# Single-residue edits of a minibinder against translation initiation factor 2 subunit beta

The target was translation initiation factor 2 subunit beta from Thermoproteota, possibly represented here by a single domain. Its binding site comprised a helix bearing arginines and hydrophobic side chains, a strand available for backbone pairing, and nearby loops.

Target sequence: MSCVRVRFLEATQTTARVKNVKLLYDYDYLLKRLYERLPTKGAKATRFEVPRLAVVRVGGKTIIRNFREICDALRREPRLVMRYLLRELATSGTYDDESGALTLNIRVQSQTLNALMDRFVKTYVICPTCGAPDTRLEKRGRTWVLICEACGAEQPVPTF

Starting sequence of the 63-residue minibinder: GKTYTYDYKDDGNWFLFNIYDDDGLSKYYYFFFDDDDEEERKRKKKKVIKKFRKKFKKKYLNQ

Predicted starting complex, target first:
Amino acid sequence: MSCVRVRFLEATQTTARVKNVKLLYDYDYLLKRLYERLPTKGAKATRFEVPRLAVVRVGGKTIIRNFREICDALRREPRLVMRYLLRELATSGTYDDESGALTLNIRVQSQTLNALMDRFVKTYVICPTCGAPDTRLEKRGRTWVLICEACGAEQPVPTF
Amino acid sequence: GKTYTYDYKDDGNWFLFNIYDDDGLSKYYYFFFDDDDEEERKRKKKKVIKKFRKKFKKKYLNQ
Repeated sequence: MSCVRVRFLEATQTTARVKNVKLLYDYDYLLKRLYERLPTKGAKATRFEVPRLAVVRVGGKTIIRNFREICDALRREPRLVMRYLLRELATSGTYDDESGALTLNIRVQSQTLNALMDRFVKTYVICPTCGAPDTRLEKRGRTWVLICEACGAEQPVPTF
Repeated sequence: GKTYTYDYKDDGNWFLFNIYDDDGLSKYYYFFFDDDDEEERKRKKKKVIKKFRKKFKKKYLNQ
């Protein structure tokens, strides 16, 4: 699992599964089986897709070349995700808005970055109640709250 | 050319520099200090702001 692909986040069972109806020759049943292989365009059934990290290591630094693309897919500000990574890696870094690249002032393996990003998504993006990725973070005093737009659940999350 | 400015925030274990150009926020230059000792963090932050100001002048003000 070397990429930021949120496979376990896609386990929401949003399959158009057949409710325990036993109709072998039902036109509706046959169409459902066919369409399960087609992407649902324009529907809220669109899967949460996060690009793979494009990591390059140069000297004592590590560069995530597509960092903005990753943050856009997560619907999170680059500076928020950057702060998370810098705290976890105990290092400094720069983000360049023109290129969309994040530079970390530490040499780190892509596997480590992937693991950190997976943990970020699980903790700060995916609703722990319903599993939907349609969430936002809200600062309330000294705490952060993860708010699910799908089910309305609210849960405090650690600050960084 | 372009006009660049910056601000920064001293926030506990963080030292956060934001660099702006004419179109808005251009770069973030962020530091995390893992020290629990407040005096050590202050000492490191003084060094960082000195280095940043020198680097900012060199890169953005003196072509």

All structures and binding outcomes described here were computed, and none was measured.

In the starting model, the binder's third strand paired with the target through backbone hydrogen bonds from binder Ser26, Tyr28 and Tyr30 to target Asp97, Tyr95 and Gly93, respectively. Binder Tyr28, Tyr30 and Phe32, with Trp14 from the second strand, faced the target helix at Arg79, Met82, Arg83, Leu86 and Arg87. Binder Lys27, Tyr29 and Phe31 lay against target Asp96, Thr94 and Ser92, respectively. Each trial applied one edit to the parent, meaning the best binder design up to that point.

## Trial 1: p.Tyr28Ser

The p.Tyr28Ser edit gave a worse predicted binder. In the parent, this third-strand tyrosine rested against target Pro78, Arg79, Met82 and Tyr95, whereas the variant could not be placed reliably on the target. Serine can form the same backbone hydrogen bond, so the likely cost was the loss of a ring spanning the target's helix and strand. Tyr28 was retained.

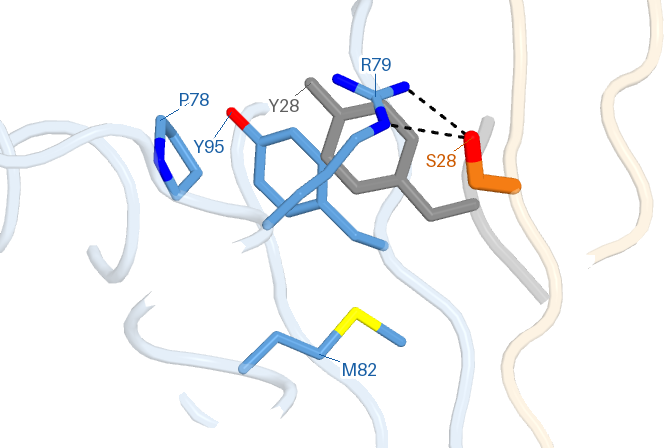
Binder p.Tyr28Ser is shown with target Pro78, Arg79, Met82 and Tyr95, with the old side chain in gray, the new one in orange and target residues in blue. Only one of the repeated predictions is pictured each time, with dashes for its possible hydrogen bonds; the description keeps to bonds found in a majority of the models.

## Trial 2: p.Tyr30Phe

Per the model, p.Tyr30Phe probably lowered affinity for the target. Binder Tyr30, on the third strand, had contacted target Arg79, Met82 and Arg83, but no dependable binding geometry emerged with phenylalanine. The missing hydroxyl may have suited the polar surroundings of the arginines, although no specific hydrogen bond was identified for it. The edit was dropped.

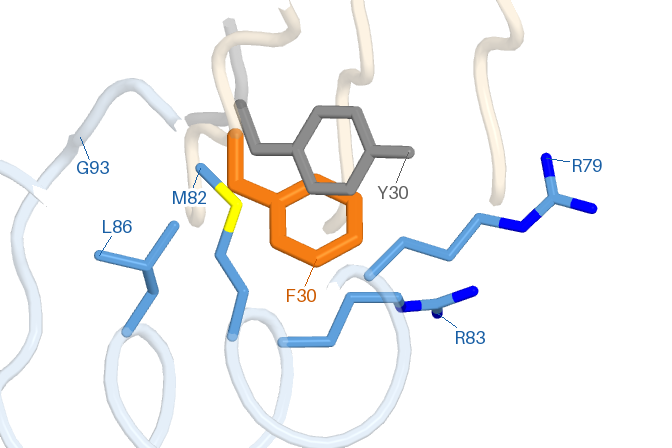
Binder p.Tyr30Phe is overlaid on the parent's pose beside target Arg79, Met82, Arg83, Leu86 and Gly93.

## Trial 3: p.Ser26Tyr

For p.Ser26Tyr, the computed binding verdict was unfavorable. Binder Ser26 had paired its backbone with target Asp97 at the beginning of the third strand, and the variant's position on the target was uncertain. A bulky ring may have been harder to accommodate beside this acidic target loop than a small polar group. The parent was kept.

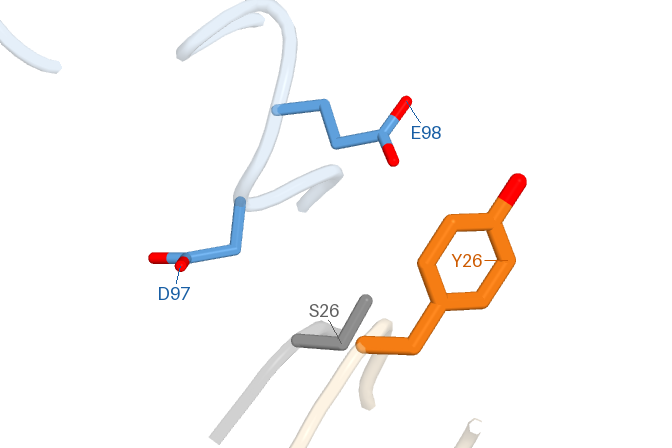
Binder p.Ser26Tyr is shown near target Asp97 and Glu98.

## Trial 4: p.Tyr29Ile

With p.Tyr29Ile, affinity for the target was predicted to increase. Both the old and new side chains at this third-strand position lay against target Thr94, although the binder's pose shifted. Beta-branched isoleucine favors strand conformations and may have fitted the neighboring threonine more neatly. The edit was carried forward.

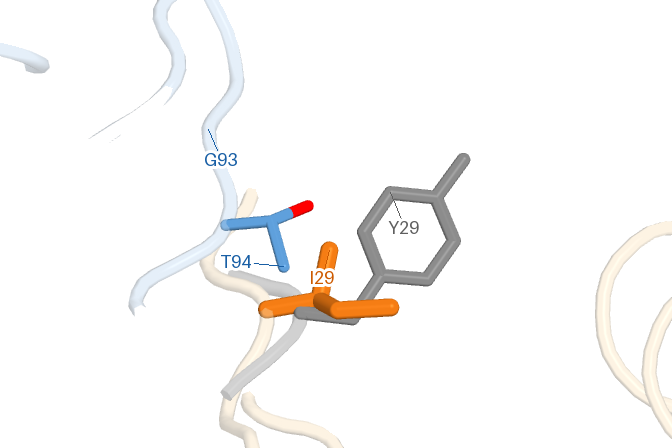
Binder p.Tyr29Ile is shown with target Gly93 and Thr94, with the old binder overlaid on the new pose.

## Trial 5: p.Lys27Phe

The p.Lys27Phe variant was predicted to bind far less strongly than the parent. Binder Lys27, on the third strand, had lain across target Thr94 and Asp96, and the variant yielded no trustworthy complex. Phenylalanine removed a flexible, positively charged side chain from beside an aspartate, plausibly sacrificing electrostatic complementarity. Lys27 was retained.

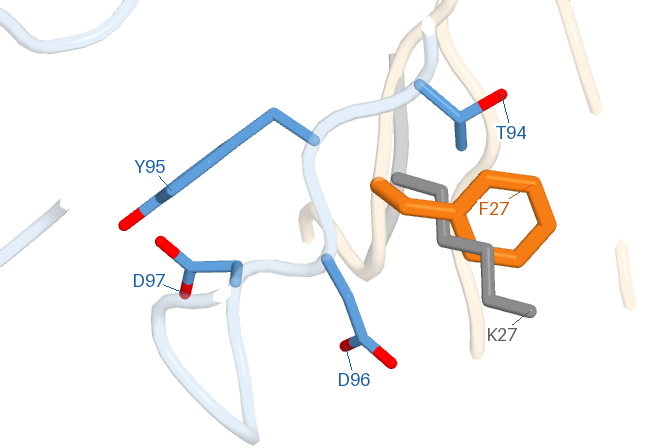
Binder p.Lys27Phe is overlaid on the parent's pose beside target Thr94, Tyr95, Asp96 and Asp97.

## Trial 6: p.Asp22Asn

The modelled outcome of p.Asp22Asn was a more stable complex with the target. Neither residue at this binder loop position made a persistent target contact. The pose shifted, and binder Lys27 lost its packing against target Asp96, which did not explain the gain. Removing a charge from a run of binder aspartates may have helped indirectly in this parent. The edit was carried forward alongside p.Tyr29Ile.

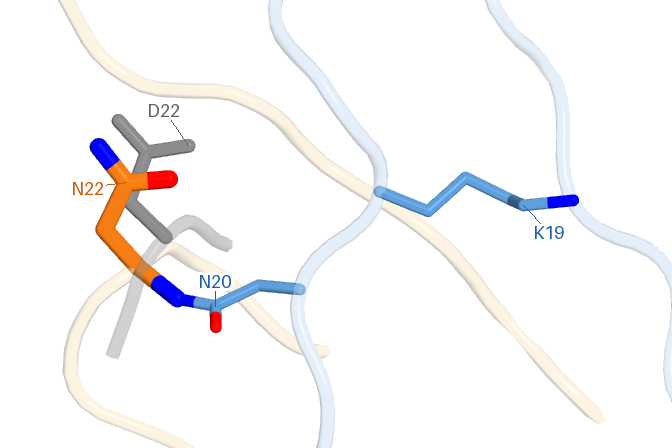
Binder p.Asp22Asn is shown with target Lys19 and Asn20.

## Trial 7: p.Asn22Leu

The p.Asn22Leu edit produced a worse predicted binder. Leucine, like asparagine, had no lasting contact with the target. In the shifted pose, binder Lys27 regained its packing against target Asp96, binder Tyr28 hydrogen-bonded to the backbone of target Arg79, and binder Tyr30 reached target Leu86. These additions did not account for the decline, but a hydrophobic residue may have been ill suited to this polar loop. Asn22 stayed.

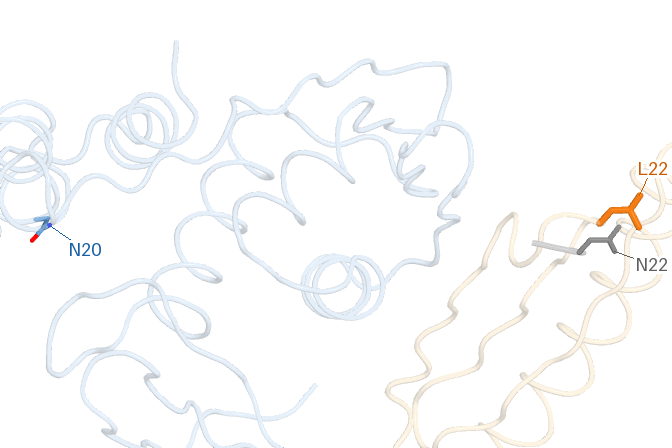
Binder p.Asn22Leu is shown with target Asn20.

## Trial 8: p.Phe32Gln

According to the model, p.Phe32Gln probably lowered affinity by a large margin. The ring of binder Phe32, on the third strand, had rested on target Arg87, and the variant had no well-defined placement. An aromatic face can engage both the aliphatic stem and the charged head of arginine, an interaction that glutamine presumably could not replace. The edit was discarded.

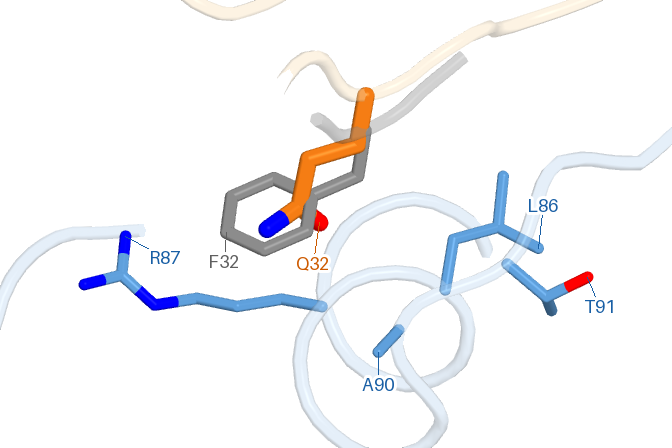
Binder p.Phe32Gln is shown with target Leu86, Arg87, Ala90 and Thr91.

## Trial 9: p.Asp10Glu

For p.Asp10Glu, the predicted binding verdict was strongly unfavorable. Binder Asp10, on the first strand, had no consistent target partner, yet the model could not position the variant with confidence. The contacts offered no explanation. Because charge was conserved, the shorter aspartate may have mattered to the binder's local conformation. The parent was kept.

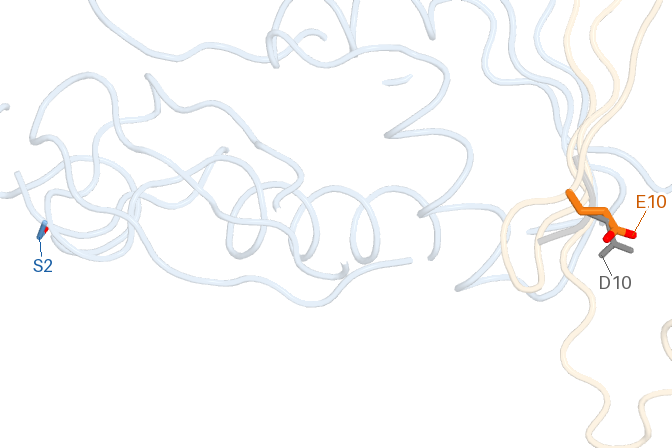
Binder p.Asp10Glu is shown with target Ser2.

## Trial 10: p.Trp14Asp

With p.Trp14Asp, affinity for the target was expected to decrease. In the parent, this second-strand tryptophan covered target Arg83, Leu86, Arg87 and Phe160. Aspartate instead formed a salt bridge with target Arg83, while the pose moved and binder Lys27 lost the salt bridge it had made with target Asp96. The new charge pair apparently could not offset the loss of that bridge and of the broad indole surface. Trp14 was retained.

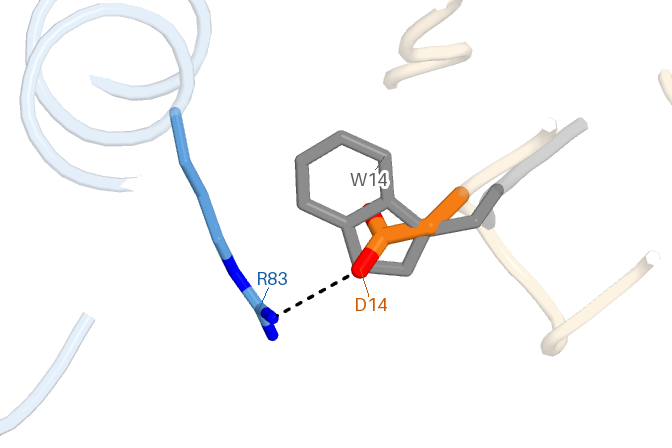
Binder p.Trp14Asp is shown with target Arg83, with the old binder overlaid on the new pose.

## Trial 11: p.Asp7Thr

The p.Asp7Thr variant was computed to bind less strongly than the parent. Neither side chain at this first-strand position engaged the target consistently. The binder nevertheless moved, so that its Tyr30 gained contact with target Leu86 and its Tyr28 lost contact with target Met82. That exchange may have been unfavorable, although its connection to the edit was unclear. The edit was dropped.

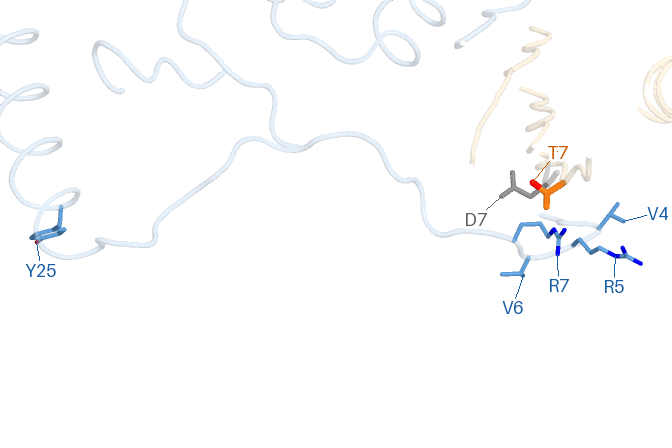
Binder p.Asp7Thr is shown with target Val4, Arg5, Val6, Arg7 and Tyr25.

## Trial 12: p.Phe15Leu

The predicted outcome of p.Phe15Leu was a large stabilization of the complex. The pose shifted, but neither residue at this second-strand position held a target contact, so direct interactions did not explain the result. Side chains alternate along a strand, and binder residue 15 probably pointed away from the face presenting Trp14. Leucine may therefore have improved packing within the binder and the presentation of its sheet. The edit joined p.Asp22Asn + p.Tyr29Ile in the parent.

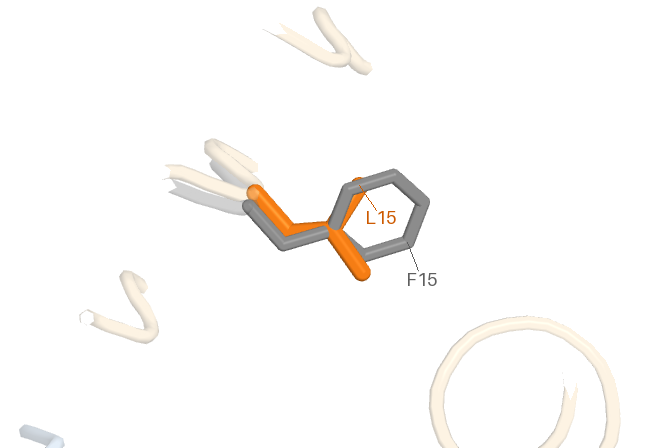
Binder p.Phe15Leu is shown with no target residue close enough to be drawn.

## Trial 13: p.Tyr28Ile

The p.Tyr28Ile edit gave a far worse predicted binder. Isoleucine preserved the contacts with target Arg79, Met82 and Tyr95, including the backbone hydrogen bond. In addition, binder Asp11 gained a salt bridge with target Arg83, binder Asn18 a hydrogen bond to target Arg79, and binder Tyr30 a contact with target Leu86. The contacts alone thus left the loss unexplained. Together with p.Tyr28Ser, the result suggested that this site preferred tyrosine's long, flat side chain and that hydrophobicity was insufficient. Tyr28 was retained.

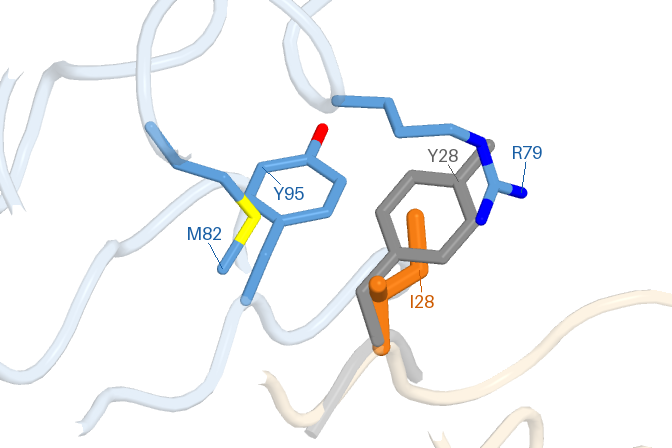
Binder p.Tyr28Ile is shown with target Arg79, Met82 and Tyr95.

## Trial 14: p.Asn22Asp

Per the model, p.Asn22Asp probably did little to alter affinity. This reversal restored the starting loop residue, and neither form was in sustained contact with the target. Asparagine's earlier advantage was not evident once binder Leu15 was present, suggesting that it depended on the surrounding sequence. The parent kept Asn22.

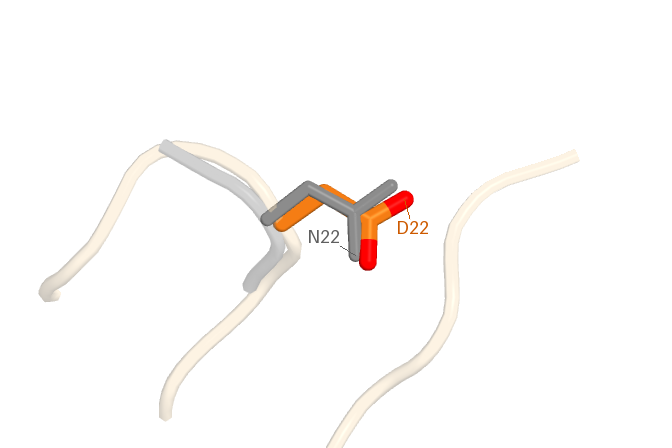
Binder p.Asn22Asp is shown with no target residue within drawing range.

## Trial 15: p.Arg53Lys

For p.Arg53Lys, the computed binding verdict was neutral. This position in the binder's helix had no regular target partner before or after the edit. Exchanging one long, positively charged side chain for another probably disturbed little. The edit was not carried forward.

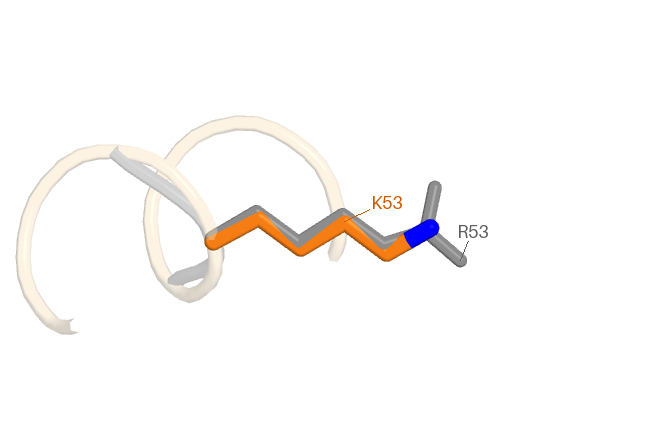
Binder p.Arg53Lys is shown with the old binder overlaid on the new pose and no target residue near enough to appear.

## Trial 16: p.Asp34Ser

With p.Asp34Ser, affinity for the target was predicted to stay about the same. Binder Asp34, in the loop after the third strand, only grazed target Ala90, and serine made no persistent contact. Such a marginal interaction presumably contributed little. The parent was kept.

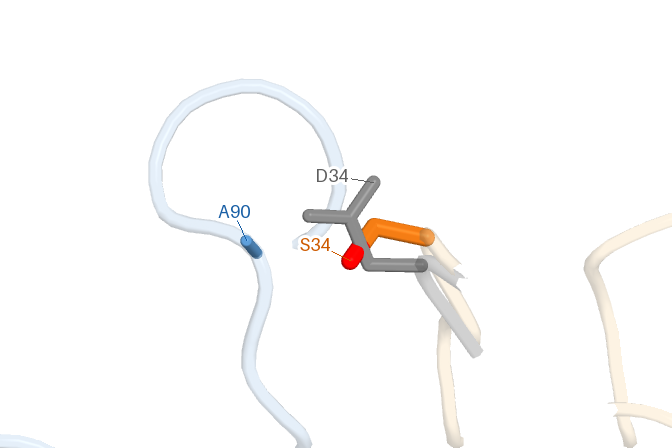
Binder p.Asp34Ser is shown with target Ala90.

## Final design: p.Phe15Leu + p.Asp22Asn + p.Tyr29Ile

The best design carried p.Phe15Leu + p.Asp22Asn + p.Tyr29Ile. It was predicted to bind far better than the starting design, and its interface was modelled with confidence.

Final sequence: GKTYTYDYKDDGNWLLFNIYDNDGLSKYIYFFFDDDDEEERKRKKKKVIKKFRKKFKKKYLNQ

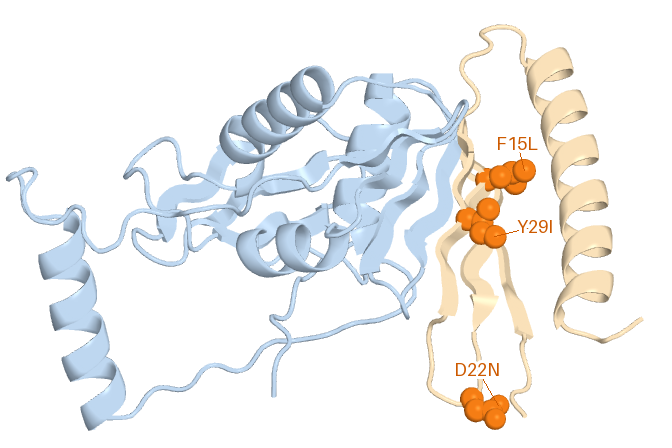
The whole final complex is shown with the target in pale blue, the binder in pale orange and the side chains that differ from the start as orange spheres.

The predictions favored a binder strand paired through positions 26, 28 and 30 with the backbone of target Asp97, Tyr95 and Gly93, and aromatic side chains covering the target helix. Binder Tyr28 met target Arg79, Met82 and Tyr95, binder Tyr30 met target Arg79, Met82 and Arg83, and binder Phe32 met target Arg87. Binder Trp14 extended this surface over target Arg83, Leu86, Arg87 and Phe160.

Along the target strand, the predictions favored a positive Lys27 forming a salt bridge with target Asp96, a beta-branched Ile29 against target Thr94, and a small Ser26. Binder Leu25 and Phe31 also touched target Asp97 and Ser92, respectively, but were not varied. Outside the interface, leucine was strongly preferred to phenylalanine at binder position 15, whereas Asn22 showed an advantage only before that edit.

The changes to avoid, according to the predictions, were replacing the binder's rings at positions 14, 28 and 32 with nonaromatic side chains, removing the Tyr30 hydroxyl, and introducing rings at positions 26 or 27. Leucine at binder position 22, threonine at 7 and glutamate at 10 were also disfavored, so positions without steady target contacts were not necessarily free to vary.